# Substitutions in a minibinder against an ABM domain-containing protein

The target is an ABM domain-containing protein from Alphaproteobacteria.

Target sequence: MSYAVWAEVPIKSEHFEAACEAVADIVVETRGEAGCHRFEPYRAADGSPTVLIHERWNDRAAFDFHHAQDYTRAVYRKYEDWLSGPVRIRELSDLSER

Starting binder: QESFSEYLARLRRIAERVVEEVGPDNEDEYLARVRAEFEKAGVDDASSGFFDYIIFDVYDEAARRARAAQ

Every structure and every change in binding here comes from computation, and none from measurement.

## L8I, S47R and F50Y

Is this candidate better than the starting design, worse, or tied?

Prediction: Far worse, with no reliable placement on the target. In the starting binder, L8 in helix 1 rests against target E80, loop residue S47 grazes target V87 and I89, and F50 in helix 3 meets target Y76, L83 and V87. A hydroxyl may suit that greasy patch poorly, but the three effects cannot be separated. The start remains the running best.

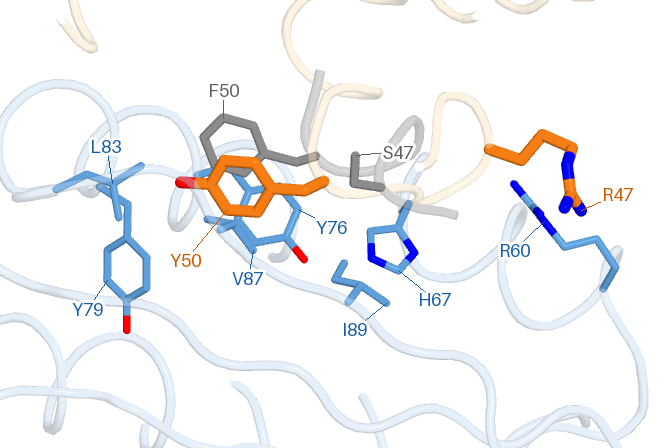
F50Y and S47R near target Y76, L83, V87 and I89, with old side chains gray, new ones orange and target residues blue. Dashes in these pictures mark polar contacts in a single prediction; the description keeps to bonds found in a majority of the models.

## F50P and Y53F

How does this pair stack up against the running best?

Prediction: Behind it, so neither is kept. In binder helix 3, P50 still touches target Y76 and V87 but trades L83 for I89. Binder F53 keeps the tyrosine's packing and loses its hydrogen bond to target E80. That loss, or strain from proline in the helix, could be responsible.

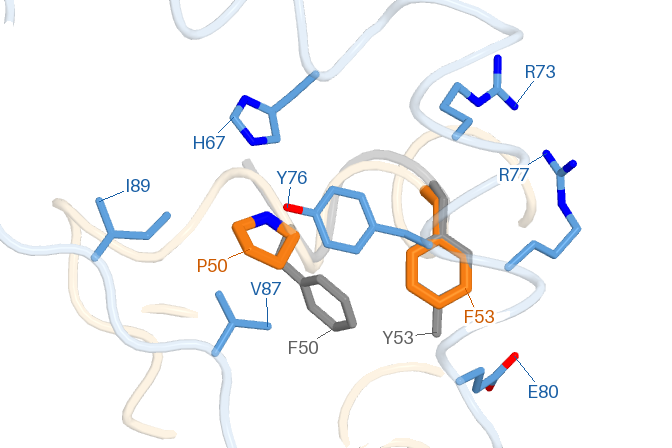
Y53F and F50P beside target R73, Y76, E80, V87 and I89.

## G49F and F50M

Should these substitutions go forward into affinity maturation?

Prediction: Yes; they are expected to boost binding, and this becomes the running best. Binder G49, early in helix 3, hardly reaches the target, whereas F49 lies against target F63, H67, V87 and I89. Binder M50 touches target P86 and V87. Covering this largely hydrophobic patch plausibly helps, though neither substitution is tested alone.

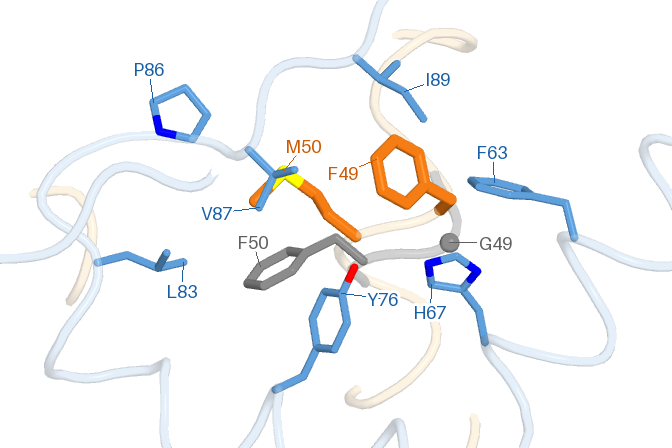
G49F and F50M among target F63, H67, P86, V87 and I89.

## A46S, Y53F and E61R

Would this candidate bind better or worse than the running best?

Prediction: Better, and all three are carried forward. Binder F53 stays against target R73, Y76 and R77 but gives up E80. Binder S46, in the loop, has no lasting contact, and R61 in helix 3 brings a positive charge near target R77, which would ordinarily repel.

Elsewhere, binder S5 gains a hydrogen bond to target K12 and contact with D81, and binder F4 reaches target S84. Binder M50 leaves target P86 and V87, and binder F56 leaves target A68. The benefit may come from helix 1 settling more closely onto the target.

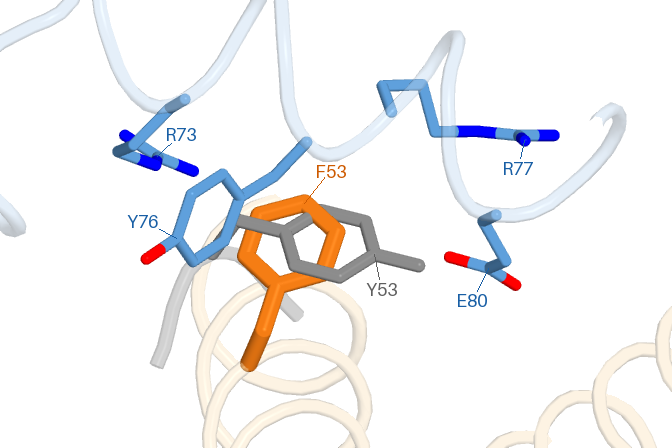
Y53F with target R73, Y76, R77 and E80.

## F49P

Does this substitution make the binder stick better to the target?

Prediction: Yes, computed binding improves, giving a new running best. Binder P49 keeps target H67, Y76 and I89 while letting go of F63. Binder M50 gains target Y79, binder D57 gains a salt bridge to target R77, and binder R12 loses its like-charge approach to that arginine. Proline often suits a helix's first turn, and its rigidity may seat helix 3 more favorably.

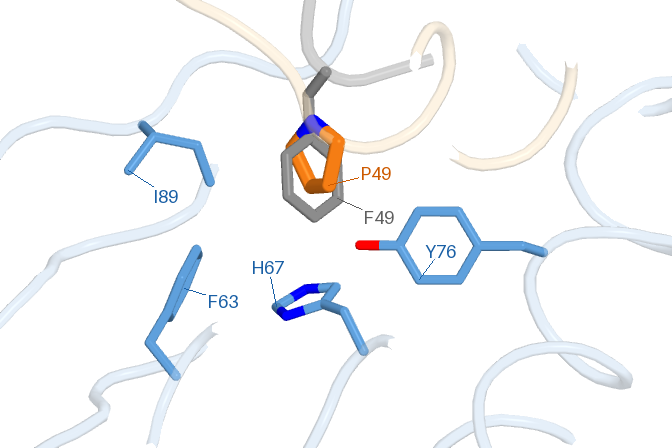
F49P next to target F63, H67, Y76 and I89.

## S47G

Is binding better after S47G, or not?

Prediction: Not better; it is far worse, and serine stays. Binder S47 only brushes target I89, while G47 brushes target E80 in a shifted pose. So light a contact hardly explains the drop. Glycine may loosen the loop leading into helix 3.

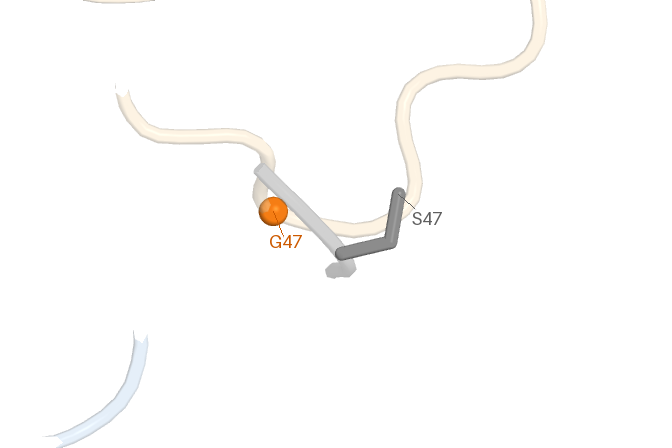
S47G, with the old binder overlaid on the new pose and no target residue near enough to draw.

## R12E, F53Y and D57N

Which label fits this candidate: better, worse or tie?

Prediction: Worse by a wide margin, with no dependable pose, so it is dropped. In the running best, R12 in helix 1 pairs with target E80, and binder D57 pairs with target R73 and R77. Reversing one charge and neutralizing the other probably breaks these salt bridges. The role of the hydroxyl restored at binder position 53 is unclear.

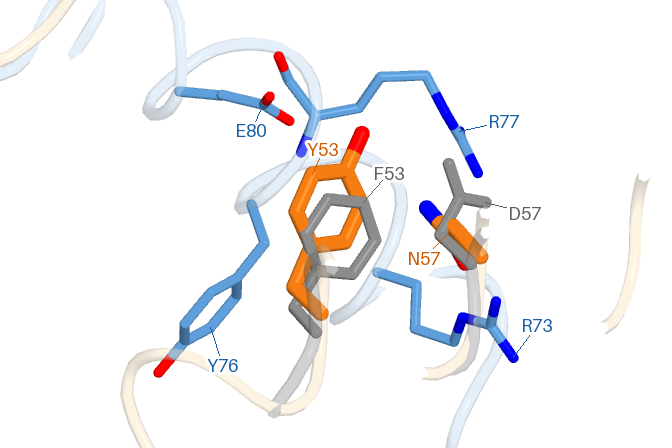
F53Y and D57N overlaid on the earlier pose, near target R73, Y76, R77 and E80.

## F4Y, E27F and R61E

Where does this trio stand against the running best?

Prediction: Roughly level, so the running best stays. In binder helix 1, Y4 covers the same target loop as F4, from L83 to P86, suggesting that either ring serves. Binder position 27, in helix 2, has no stable target contact before or after. R61E removes the like charge near target R77 without a net gain for the trio.

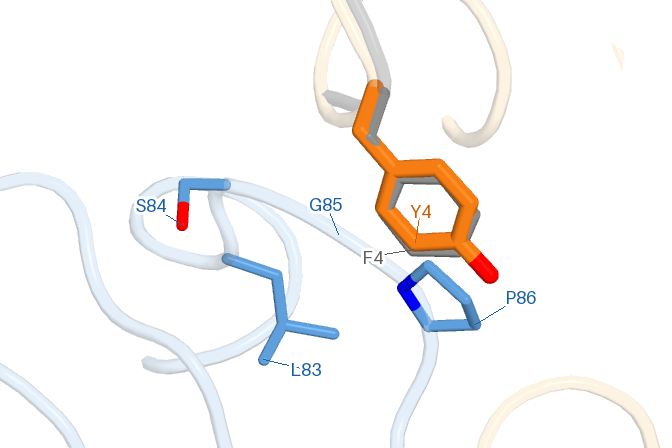
F4Y against target L83, S84, G85 and P86.

## S48T

Does S48T belong in an affinity-maturation round?

Prediction: Optional; modelled binding seems unaffected, and it is not adopted. Binder loop residue S48 skims target V87, and T48 makes no persistent contact. This side chain appears to contribute little.

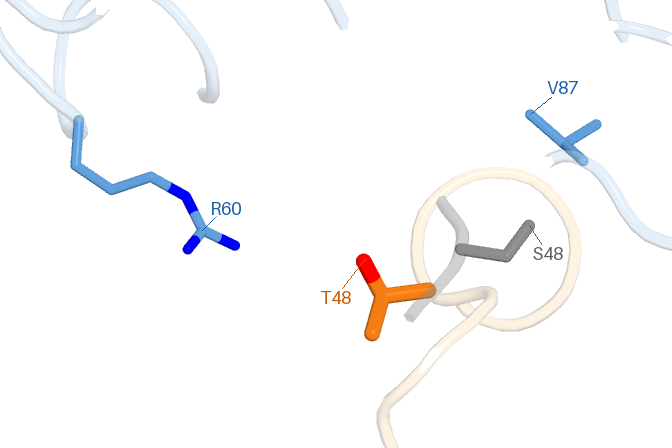
S48T with target R60 and V87.

## P49F and D60E

Would this pair bind more strongly or more weakly than the running best?

Prediction: More weakly, so it is set aside. In binder helix 3, E60 preserves the salt bridge to target R73. Binder F49 regains target F63, but binder M50 loses target Y79 and binder D57 loses its bridge to target R77. This undoes gains seen with F49P, making position 49 the likelier cause.

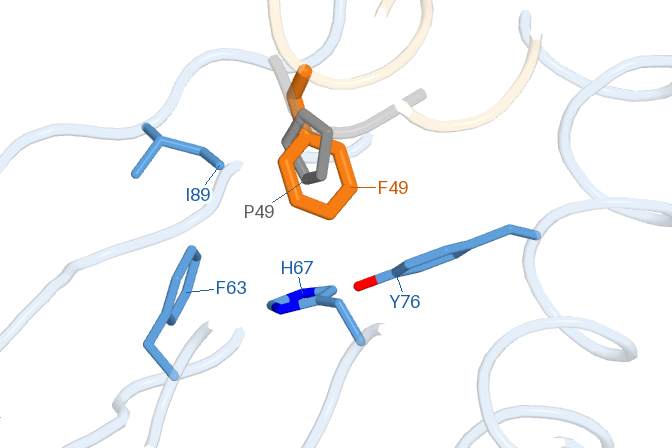
P49F beside target F63, H67, Y76 and I89.

## M50L and F53Y

Do these substitutions help the binder hold the target?

Prediction: No, computed binding is much worse, and both are discarded. The binder docks differently. Its M50 had touched target Y76, Y79, E80 and L83, whereas L50 meets target H67 and Y76. Binder Y53 moves to target F63, D64 and H67, hydrogen bonding to D64. Branched leucine may fit poorly where flexible methionine lay, or the hydroxyl may favor another site.

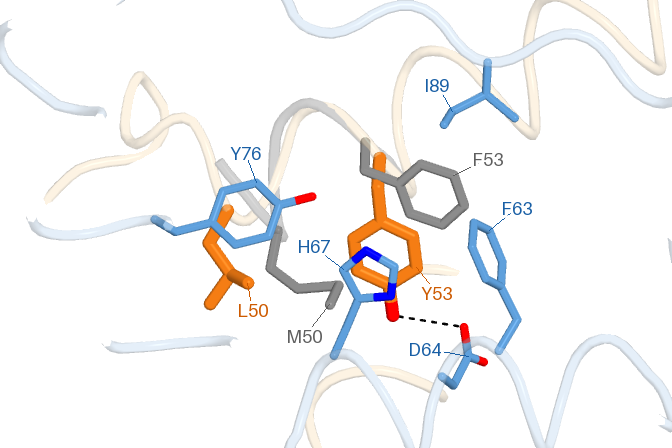
M50L and F53Y near target F63, D64, H67 and Y76, with the old binder overlaid on the new pose.

## R61W

Does binding improve with R61W, or not?

Prediction: No, it is far worse, and arginine stays. Binder W61 removes the like charge near target R77 but finds no steady partner, and the pose shifts. Glutamate was tolerated here in an earlier combination, so tryptophan's hydrophobic bulk is a likelier problem than the lost charge. The contacts do not settle it.

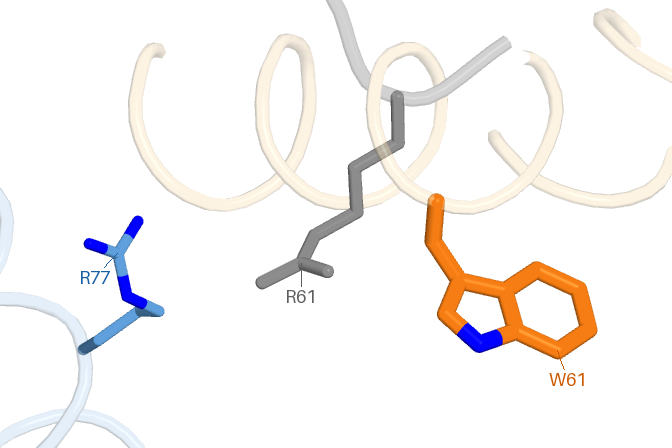
R61W near target R77.

## L8V and P49F

Does this candidate rate as better, worse or a tie?

Prediction: Much worse, and it is not kept. Binder V8 still touches target E80, and binder F49 adds target F63, but binder M50 loses both target Y76 and Y79. Replacing proline again seems to unsettle its neighbor, and the shorter valine may add to the cost.

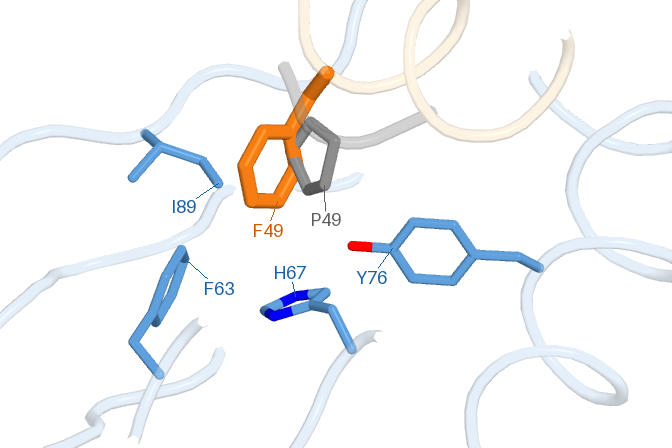
P49F among target F63, H67, Y76 and I89.

## M50R, F56Q and R61W

How does this candidate compare with the running best?

Prediction: Far behind it, with no trustworthy pose, so it is dropped. M50R puts a charge where binder methionine nestled among target Y76, Y79, E80 and L83, a mostly nonpolar setting. Binder F56, in helix 3, had only grazed target R73. R61W alone already causes a large predicted loss, so the other two cannot be judged.

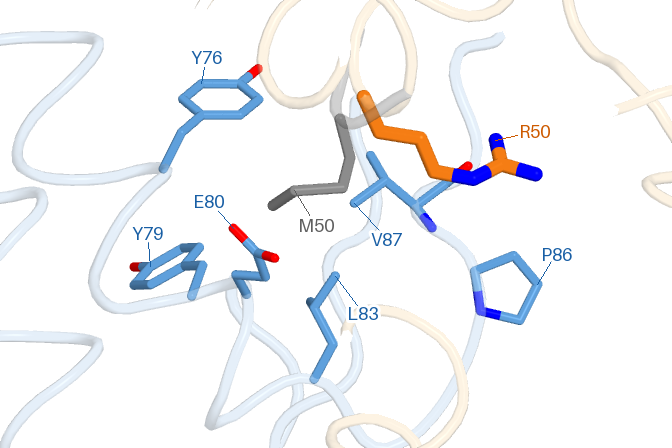
M50R overlaid on the earlier pose, near target Y76, Y79, E80 and L83.

## F4L, L8Q and F53V

Should this set advance to affinity maturation?

Prediction: No; it is expected to undermine binding severely, and no convincing complex forms. The binder loses the F4 ring from the target's L83 to P86 loop and the F53 ring from target R73, Y76 and R77. Binder position 8, beside target E80, turns polar. Packing probably suffers on both contacting helices.

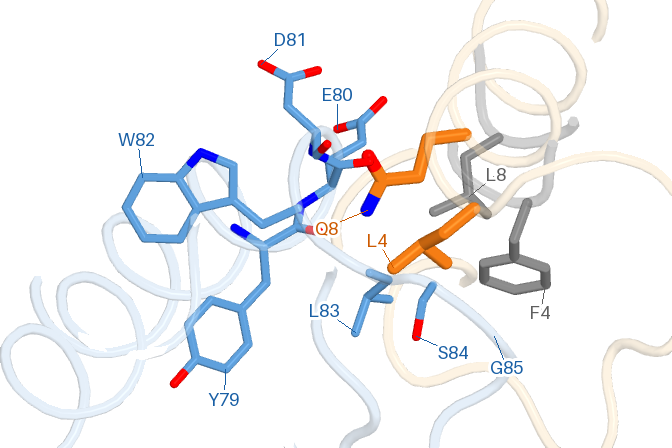
F4L and L8Q overlaid on the earlier pose, near target E80, L83, S84 and G85.

## S48V

Would S48V bind better or worse than the running best?

Prediction: Neither; about the same, so serine remains. Binder V48 loses the faint touch on target V87, while binder P49 picks up target F63. As with threonine, this loop position seems to accept a small branched side chain.

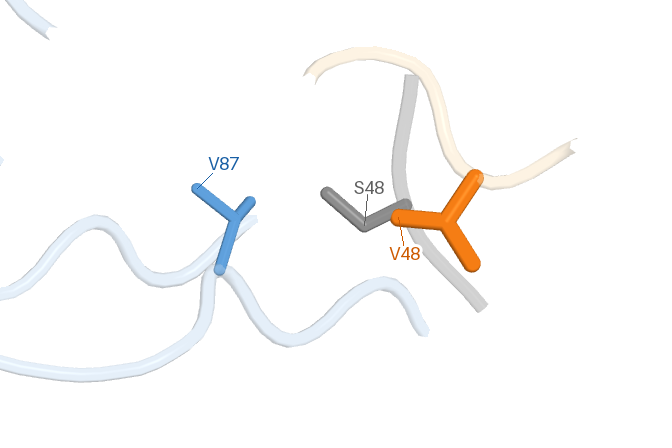
S48V near target V87.

## F53L, F56S and R61A

Does this trio tighten the binder's grip?

Prediction: No, modelled binding is worse, and the running best stands. Binder L53 still meets target R73, Y76 and R77, binder S56 gains a hydrogen bond to target R73, and binder A61 has no lasting contact. The contacts do not explain the decline, though leucine may cover the target helix less fully than a flat ring.

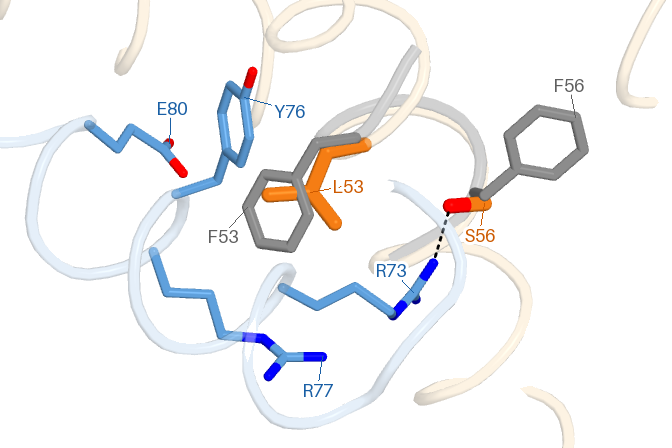
F53L and F56S with target R73, Y76, R77 and E80.

## L8A, P49L and F53I

Is binding any better after these substitutions?

Prediction: No, it is far worse, with no reliable pose, and none is kept. Alanine shortens the binder side chain facing target E80, leucine replaces the rigid proline by target H67, Y76 and I89, and isoleucine replaces the ring on target R73, Y76 and R77. Any of these could spoil the fit.

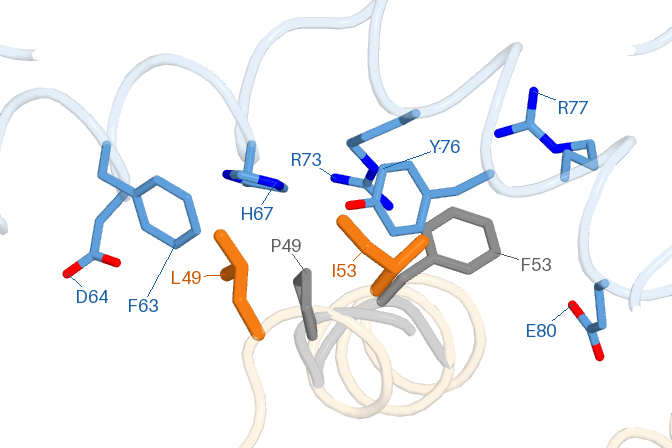
P49L and F53I overlaid on the earlier pose, near target H67, R73, Y76 and R77.

## I54K

Better, worse or tie for I54K?

Prediction: Far worse, with no credible placement, so isoleucine stays. Binder I54, in helix 3, rests against target E80. Lysine might look like a natural partner for glutamate, but the result suggests that this position needs nonpolar packing, perhaps also to support the binder's own fold.

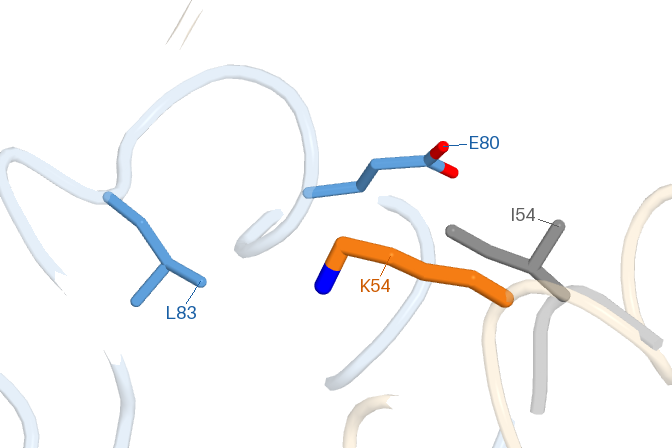
I54K beside target E80 and L83.

## The final design: A46S, G49P, F50M, Y53F and E61R

The best design overall is the candidate produced by F49P. It is predicted to bind far better than the start, with a confidently modelled interface.

Final binder: QESFSEYLARLRRIAERVVEEVGPDNEDEYLARVRAEFEKAGVDDSSSPMFDFIIFDVYDRAARRARAAQ

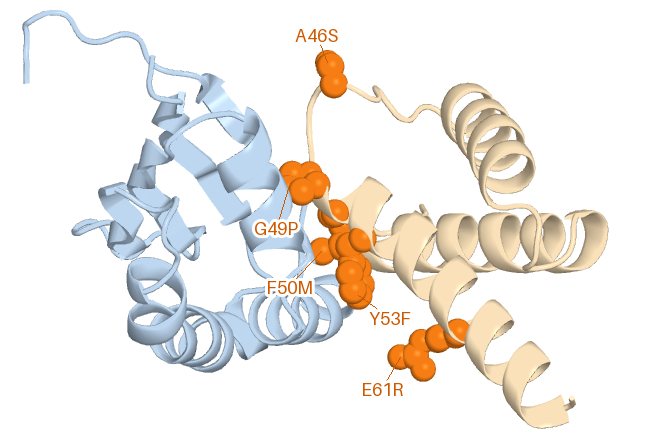
The final complex, with the target pale blue, the binder pale orange and side chains that differ from the start as orange spheres.

## What this target wants from a binder

The predictions favor a nonpolar face on binder helix 3 around target Y76: proline at 49, methionine at 50, phenylalanine at 53 and isoleucine at 54. Positions 49 and 54 have support from single substitutions, while 50 and 53 are judged only in combinations. Further along, acidic binder residues at 57 and 60 complement target R73, with 57 also reaching R77.

On binder helix 1, they favor an aromatic ring at 4 for the target's L83 to P86 loop, serine at 5 for target K12, and leucine at 8 and arginine at 12 for target E80, although none is tested alone.

Binder position 48 tolerates small substitutions. The predictions argue against glycine at 47, lysine at 54 and tryptophan at 61, and against combinations that strip away the aromatic rings or salt bridges.